# Nanobody design review: a Novosphingobium magnesium transporter

The target is a magnesium transporter from an unclassified Novosphingobium.

Target sequence, possibly a single domain: MTLEEANQTLRSGDGDIRPIIDWLHDEDATVLLPLLLDAETRTSVLYILSELPARRIPAPLRAAIREMMPGLDGPERLWAEEVLSDFCE

Starting nanobody, numbered sequentially rather than by an antibody scheme: EVQLVESGGGTVQPGGSLRLSCEVSGTDFSIWKVGWDRQAPGKQRELVATILDNGIKNYADSVKGRFAISRDKDKNTVYLEMNNLKPEDTAVYYCDVKSRDPDSGRSFKSWGQGTQVTVSS

Here is the predicted structure of the unmutated complex.
Amino acid sequence: MTLEEANQTLRSGDGDIRPIIDWLHDEDATVLLPLLLDAETRTSVLYILSELPARRIPAPLRAAIREMMPGLDGPERLWAEEVLSDFCE
Amino acid sequence: EVQLVESGGGTVQPGGSLRLSCEVSGTDFSIWKVGWDRQAPGKQRELVATILDNGIKNYADSVKGRFAISRDKDKNTVYLEMNNLKPEDTAVYYCDVKSRDPDSGRSFKSWGQGTQVTVSS
Repeated sequence: MTLEEANQTLRSGDGDIRPIIDWLHDEDATVLLPLLLDAETRTSVLYILSELPARRIPAPLRAAIREMMPGLDGPERLWAEEVLSDFCE
Repeated sequence: EVQLVESGGGTVQPGGSLRLSCEVSGTDFSIWKVGWDRQAPGKQRELVATILDNGIKNYADSVKGRFAISRDKDKNTVYLEMNNLKPEDTAVYYCDVKSRDPDSGRSFKSWGQGTQVTVSS
């Protein structure tokens, strides 16, 4: 699977994300950064990341999510909180 | 408080079809994820299918191509259409939701009591 195929799935409005999750088992999830920064795909990316084990969420994605957190609400905020919830300080 | 009522379970022969329904009621307007889990006797509860508010879906590999999840927002109802049922699909099926409590701002998960699906000859 390629990033453009994932992009098309997430913009389809009814896509199945299981192939993307399976792809990320063998891929560095940092490849999703452009889709995380895109408002049209952000919610779905955050949900996908919330379905991954915490150890699979690379530092650049966690940093981007922390930086955008003050501006998130609704479902984007929910998924972002779940992605970050395994971090306790 | 959110309440979930599952229905549509029953006994069918292998290859048969069933449609499960989950009616969601309560005062919560921020339902972001609705899904179906199942638990067979002696096994762990497993995800079957989910649907997000934006229409994106997630299916377990074991049901892909046979089951279809859909949502009717006007009726606050989620459906699971199950086709080509196999004995391995025998389980209690639970509807669940993930949403945000508007008063506390905390997320919460709710689920119903389940509906039995039995696939046997």

All structures and outcomes here are computed predictions, and none has been tested experimentally.

## 1. N58->R

N58->R, in the binder's CDR2, is predicted to be strongly deleterious. N58 lies against target I17 and hydrogen-bonds to target R18, whereas the arginine candidate cannot be placed reliably. A long, positive side chain beside R18 plausibly brings both crowding and repulsion. The starting design remains the incumbent.

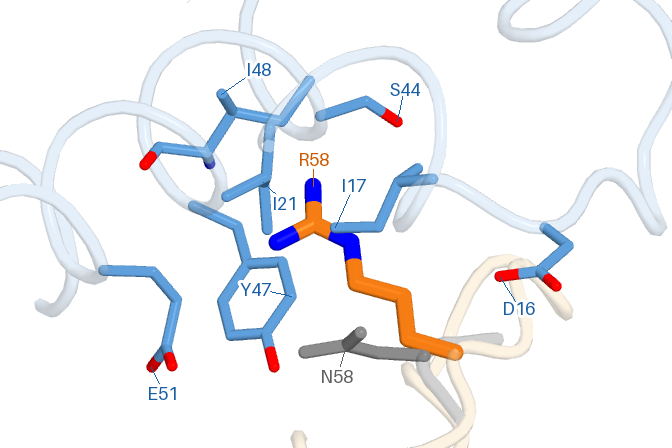
N58->R overlaid on the incumbent's pose, with the old side chain gray, the new one orange and target residues, including I17, Y47 and E51, blue. In every panel, a dashed line is a polar contact in that particular model; the description keeps to bonds found in a majority of the models.

## 2. G55->Q

G55->Q in CDR2 gives a much poorer predicted binder and is dropped. G55 only grazes target loop residues G13 and D14, and glutamine leaves no dependable binding mode. The position may need glycine's small size or backbone flexibility.

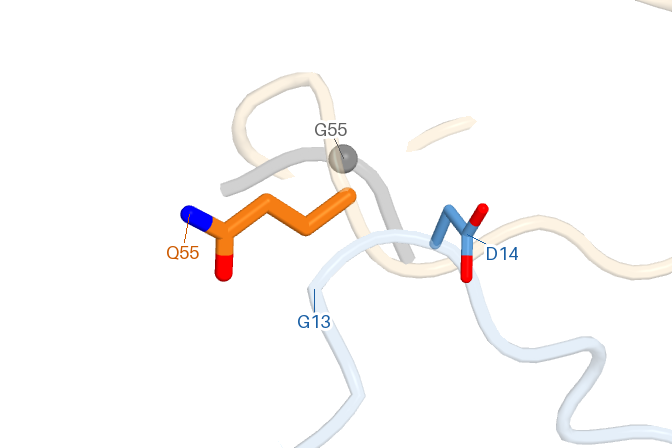
G55->Q overlaid on the incumbent's pose beside target G13 and D14.

## 3. K98->L

Predicted affinity increases with K98->L in CDR3, and this candidate becomes the incumbent. Leucine gives up lysine's salt bridge to target E82 but still rests on target L78 and W79. Elsewhere, binder L52 gains contact with W79, while binder T50 loses its hydrogen bond to target Y47. A nonpolar partner for L78 and W79 seems to be worth more than the charge pair.

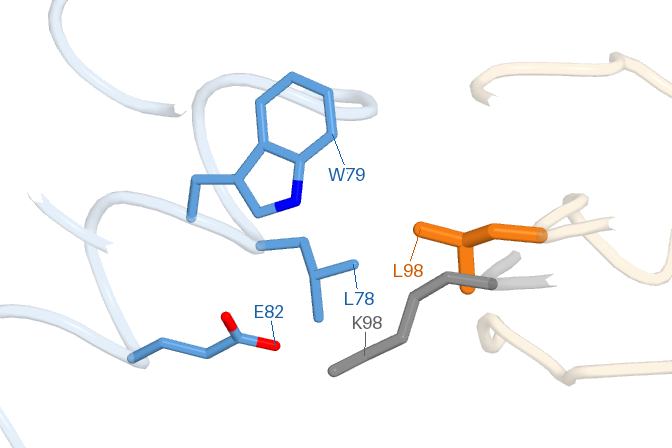
K98->L with target L78, W79 and E82.

## 4. K57->Y

K57->Y in CDR2 is predicted to be neutral, so lysine stays. Both residues form backbone-to-backbone hydrogen bonds with target G15 and I17. Tyrosine adds packing along target D14, G15 and D16 to no clear benefit, suggesting that the main chain does the important work here.

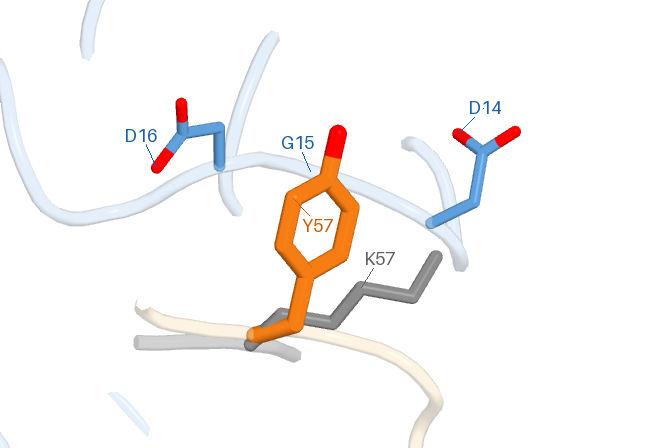
K57->Y with target D14, G15 and D16.

## 5. W32->Y

W32->Y in CDR1 leaves predicted affinity about the same and is not adopted. Tyrosine keeps tryptophan's contacts with target G74 and P75 but loses target L78. A smaller aromatic ring appears sufficient.

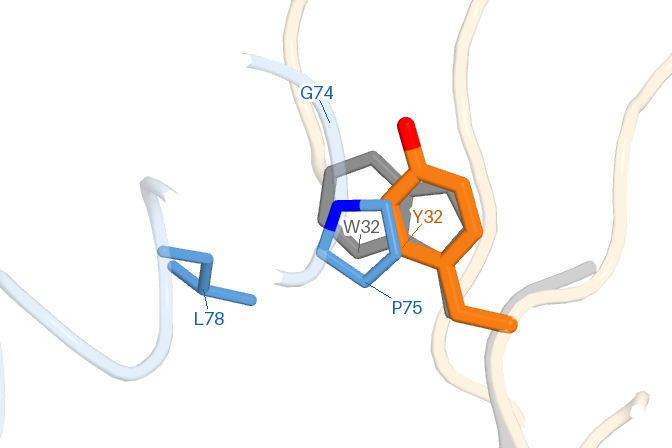
W32->Y with target G74, P75 and L78.

## 6. W32->F, N58->D, L98->R, R106->G

Together, W32->F, N58->D, L98->R and R106->G make a poorer predicted binder, and the incumbent stands. D58 forms a salt bridge with target R18 but sits near the target's acidic D16 and E51. R98 restores the bridge to target E82 while losing target W79, which F32 now touches. Position 106 in CDR3 has no lasting contact either way. Charges at 58 and 98 may cost more than their bridges return, although neither change is isolated.

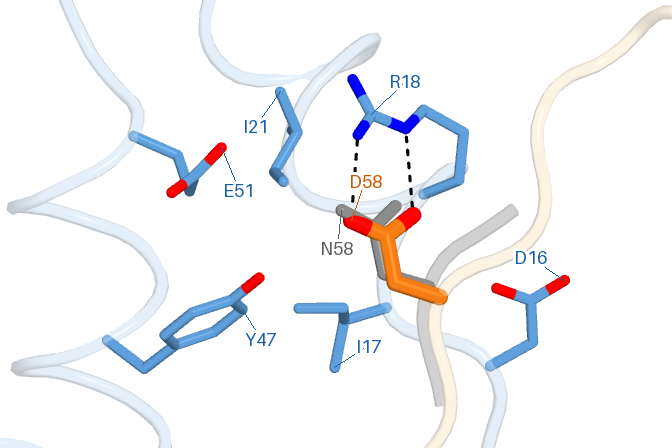
N58->D among target D16, I17, R18 and E51.

## 7. W32->F, N58->L

The candidate with W32->F and N58->L is superior by the score and becomes the incumbent. L58 trades the hydrogen bond to target R18 for broad packing across target I17, R18, I21, Y47 and E51. F32 keeps target P75 and exchanges G74 and L78 for T43 and W79.

Despite its charged residues, the site around binder position 58 seems to favor a hydrocarbon, which can lie against the carbon stems of arginine and glutamate. That is a plausible source of the gain, but F32 may contribute too.

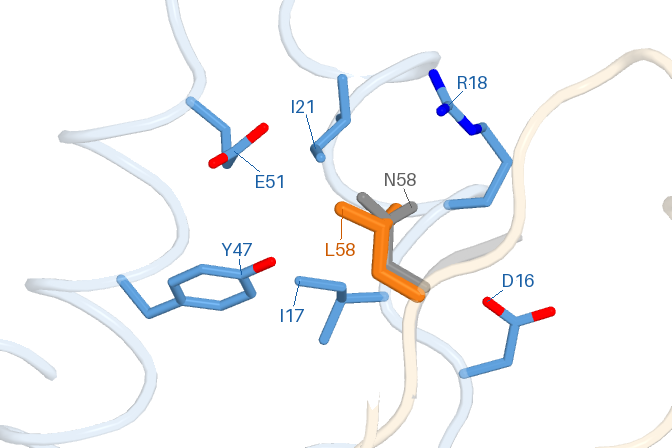
N58->L among target I17, R18, I21, Y47 and E51.

## 8. K33->L, G55->H, L58->N, S107->M

Predicted affinity decreases sharply with K33->L, G55->H, L58->N and S107->M, and none is kept. N58 regains its hydrogen bond to target R18 but loses I21, Y47 and E51. In CDR1, L33 keeps target Y47 and loses W79. H55 hydrogen-bonds to the target backbone at S12 and G15, and M107 in CDR3 adds target L78. These additions may fail to offset the loss of leucine at 58 or glycine at 55.

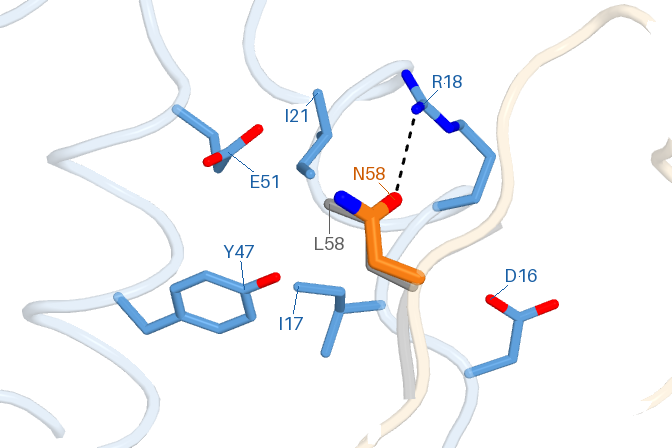
L58->N among target I17, R18, I21, Y47 and E51.

## 9. D28->G, F32->Y, R100->E, P102->T

The combination of D28->G, F32->Y, R100->E and P102->T is predicted to be beneficial, and all four changes carry forward. Y32 covers target G74, P75 and L78, where F32 meets T43, P75 and W79. In CDR3, E100 loses arginine's salt bridge to target D73 and its packing, and merely brushes G74. Positions 28 in CDR1 and 102 in CDR3 make no persistent contact before or after.

Binder L52 picks up target W79, and binder S107 picks up target L78. With losses alongside these gains, the contacts do not clearly explain the improvement.

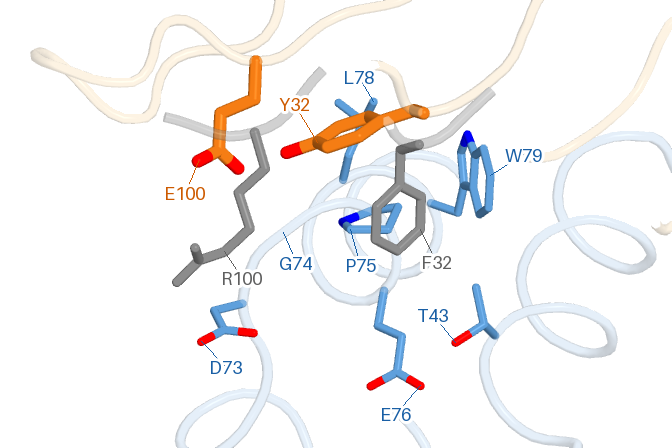
F32->Y and R100->E with target T43, D73, G74, P75, L78 and W79.

## 10. Y32->V

Y32->V is predicted to be deleterious, so tyrosine stays. Valine touches target P75 and W79 but gives up G74 and L78. Its short, branched side chain probably covers the start of this target helix less well than a ring.

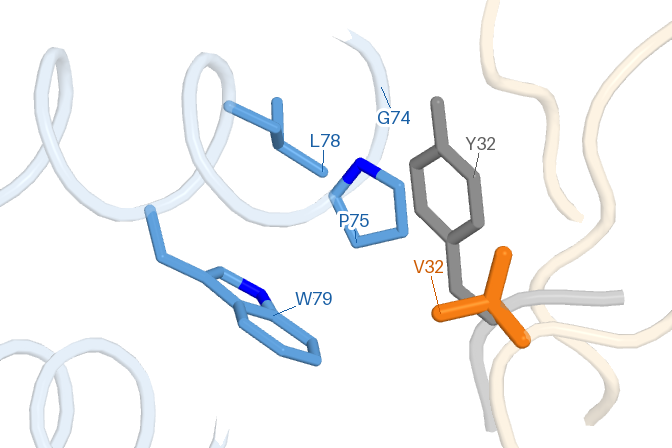
Y32->V with target G74, P75, L78 and W79.

## 11. L52->N, K57->P, L58->V, Y59->A

The CDR2 changes L52->N, K57->P, L58->V and Y59->A yield a far poorer predicted binder, which is discarded. No convincing complex emerges. In the incumbent, L52 lies on target Y47 and W79, and Y59 on target D16. The changes shrink or polarize the packing side chains, and proline removes the backbone NH at 57, likely disturbing the pairing with target G15 and I17. Any of these could be responsible.

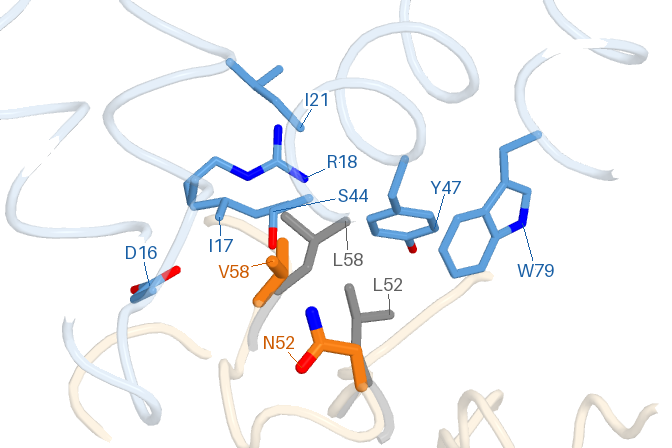
L58->V and L52->N overlaid on the incumbent's pose near target I17, R18, I21, Y47 and W79.

## 12. Y32->N, T50->A, G55->Y, L98->W

With Y32->N, T50->A, G55->Y and L98->W, the candidate is far inferior by the score and is set aside. Its placement is too uncertain to assign contacts. T50 in CDR2 has little contact to lose, only skimming target Y47. Likelier causes are removing the ring at target P75, replacing G55, or crowding target L78 and W79 with tryptophan.

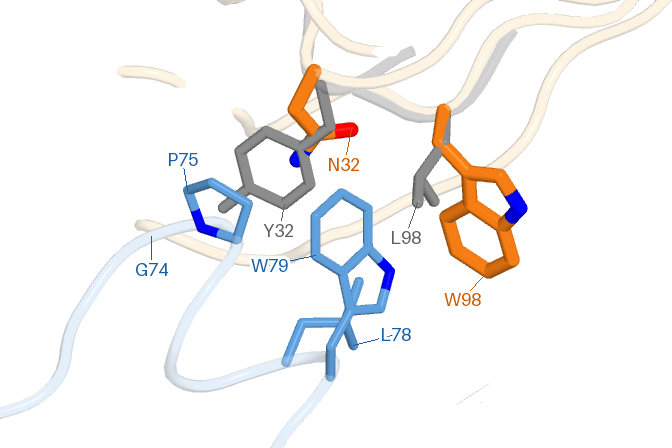
Y32->N and L98->W overlaid on the incumbent's pose near target G74, P75, L78 and W79.

## 13. K33->W, Y59->H

Pairing K33->W with Y59->H is predicted to be strongly deleterious, and the incumbent holds. K33 rests against target Y47, while Y59 contacts target D16 and makes a backbone hydrogen bond to R18. The candidate has no trustworthy pose. Tryptophan may be too bulky at 33, or histidine may replace tyrosine poorly.

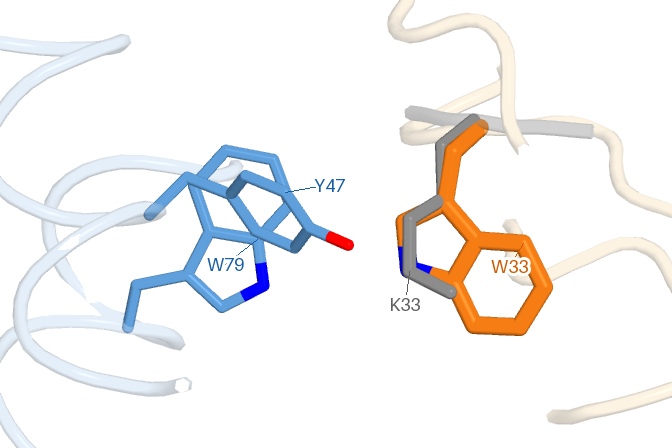
K33->W overlaid on the incumbent's pose beside target Y47 and W79.

## 14. K57->F, L58->Q

K57->F and L58->Q decrease predicted affinity and are not retained. F57 preserves the backbone pairing and adds contact with target D14, G15 and D16, much as tyrosine does in the neutral candidate 4. Q58 hydrogen-bonds to target Y47 but loses packing on I21, Y47 and E51. This makes 58 the likelier cause, though binder Y32 and I56 also lose contacts.

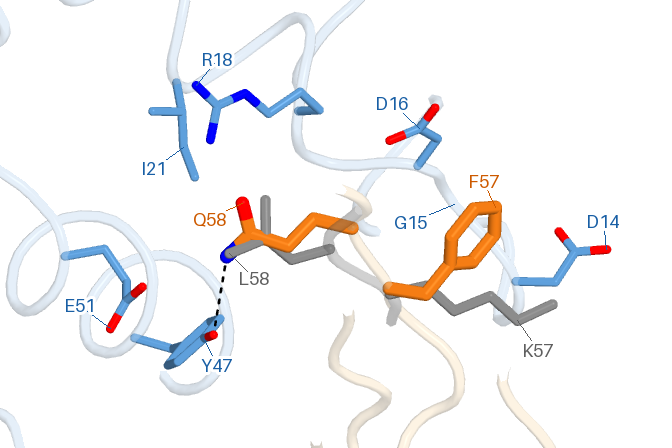
L58->Q and K57->F with target D14, G15, D16, I21, Y47 and E51.

## 15. S107->T

S107->T is predicted to be neutral, and serine remains. Both residues touch target L78, and the extra methyl group finds no new partner.

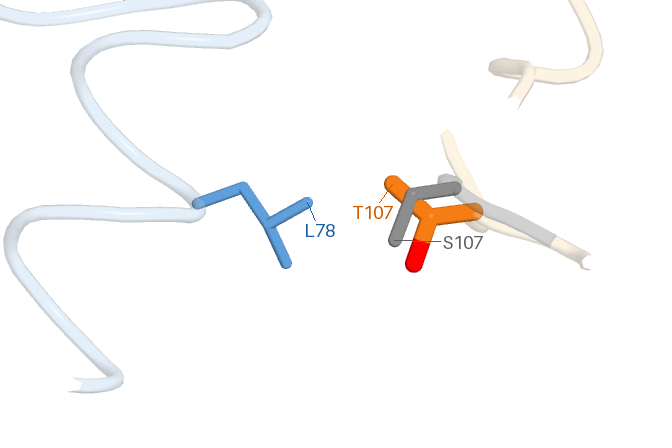
S107->T beside target L78.

## 16. N54->A, G55->N

A much poorer predicted binder results from N54->A and G55->N in CDR2, leaving the incumbent in place. Alanine loses the hydrogen bond to target S44 and only grazes G13 and D14. N55 gains a hydrogen bond to the backbone of target G13, while binder I56 loses target G15. Losing the S44 bond, the glycine or both could account for the drop.

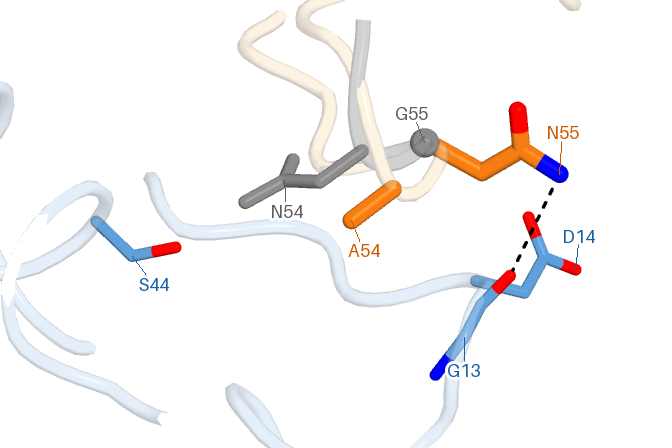
G55->N and N54->A with target G13, D14 and S44.

## The final design

Candidate 9 is the best overall and a far better predicted binder than the start. It carries D28->G, W32->Y, N58->L, K98->L, R100->E and P102->T, and its interface is modelled with confidence.

Final sequence: EVQLVESGGGTVQPGGSLRLSCEVSGTGFSIYKVGWDRQAPGKQRELVATILDNGIKLYADSVKGRFAISRDKDKNTVYLEMNNLKPEDTAVYYCDVLSEDTDSGRSFKSWGQGTQVTVSS

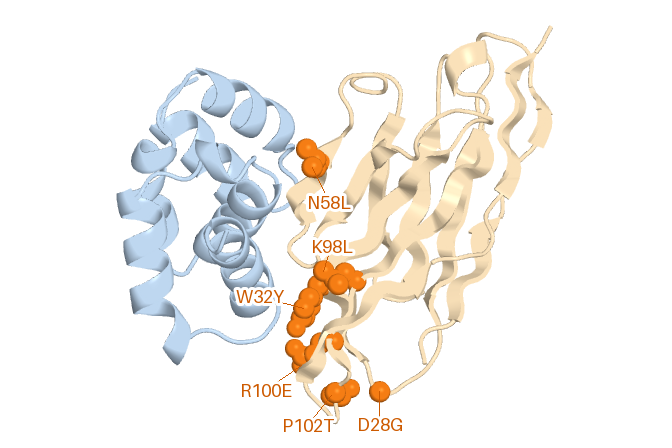
The final complex, with the target pale blue, the binder pale orange and side chains that differ from the start as orange spheres.

## What this target wants

The predictions favor a binder anchored through CDR2. Leucine is the preferred residue among those tried at 58, spanning target I17, R18, I21, Y47 and E51. Position 57 supplies backbone hydrogen bonds to target G15 and I17 and accepts lysine or tyrosine. Around it, binder L52, I56 and Y59 provide packing, and N54 hydrogen-bonds to target S44. None of these four is tested alone, nor is binder K33 against target Y47.

On the target patch formed by G74, P75, L78 and W79, the predictions favor an aromatic ring at binder position 32 and leucine at 98. Serine and threonine serve equally at 107. Salt bridges from 98 and 100 appear dispensable.

The predictions argue directly against arginine at 58, glutamine at 55 and valine at 32. Every candidate that replaces G55 fares far worse, so glycine is the safest choice there. Combined changes also suggest avoiding polar residues at 58, proline at 57 and tryptophan at 33 or 98. Overall, well-fitted nonpolar packing with intact backbone pairing is favored over extra hydrogen bonds or charge pairs.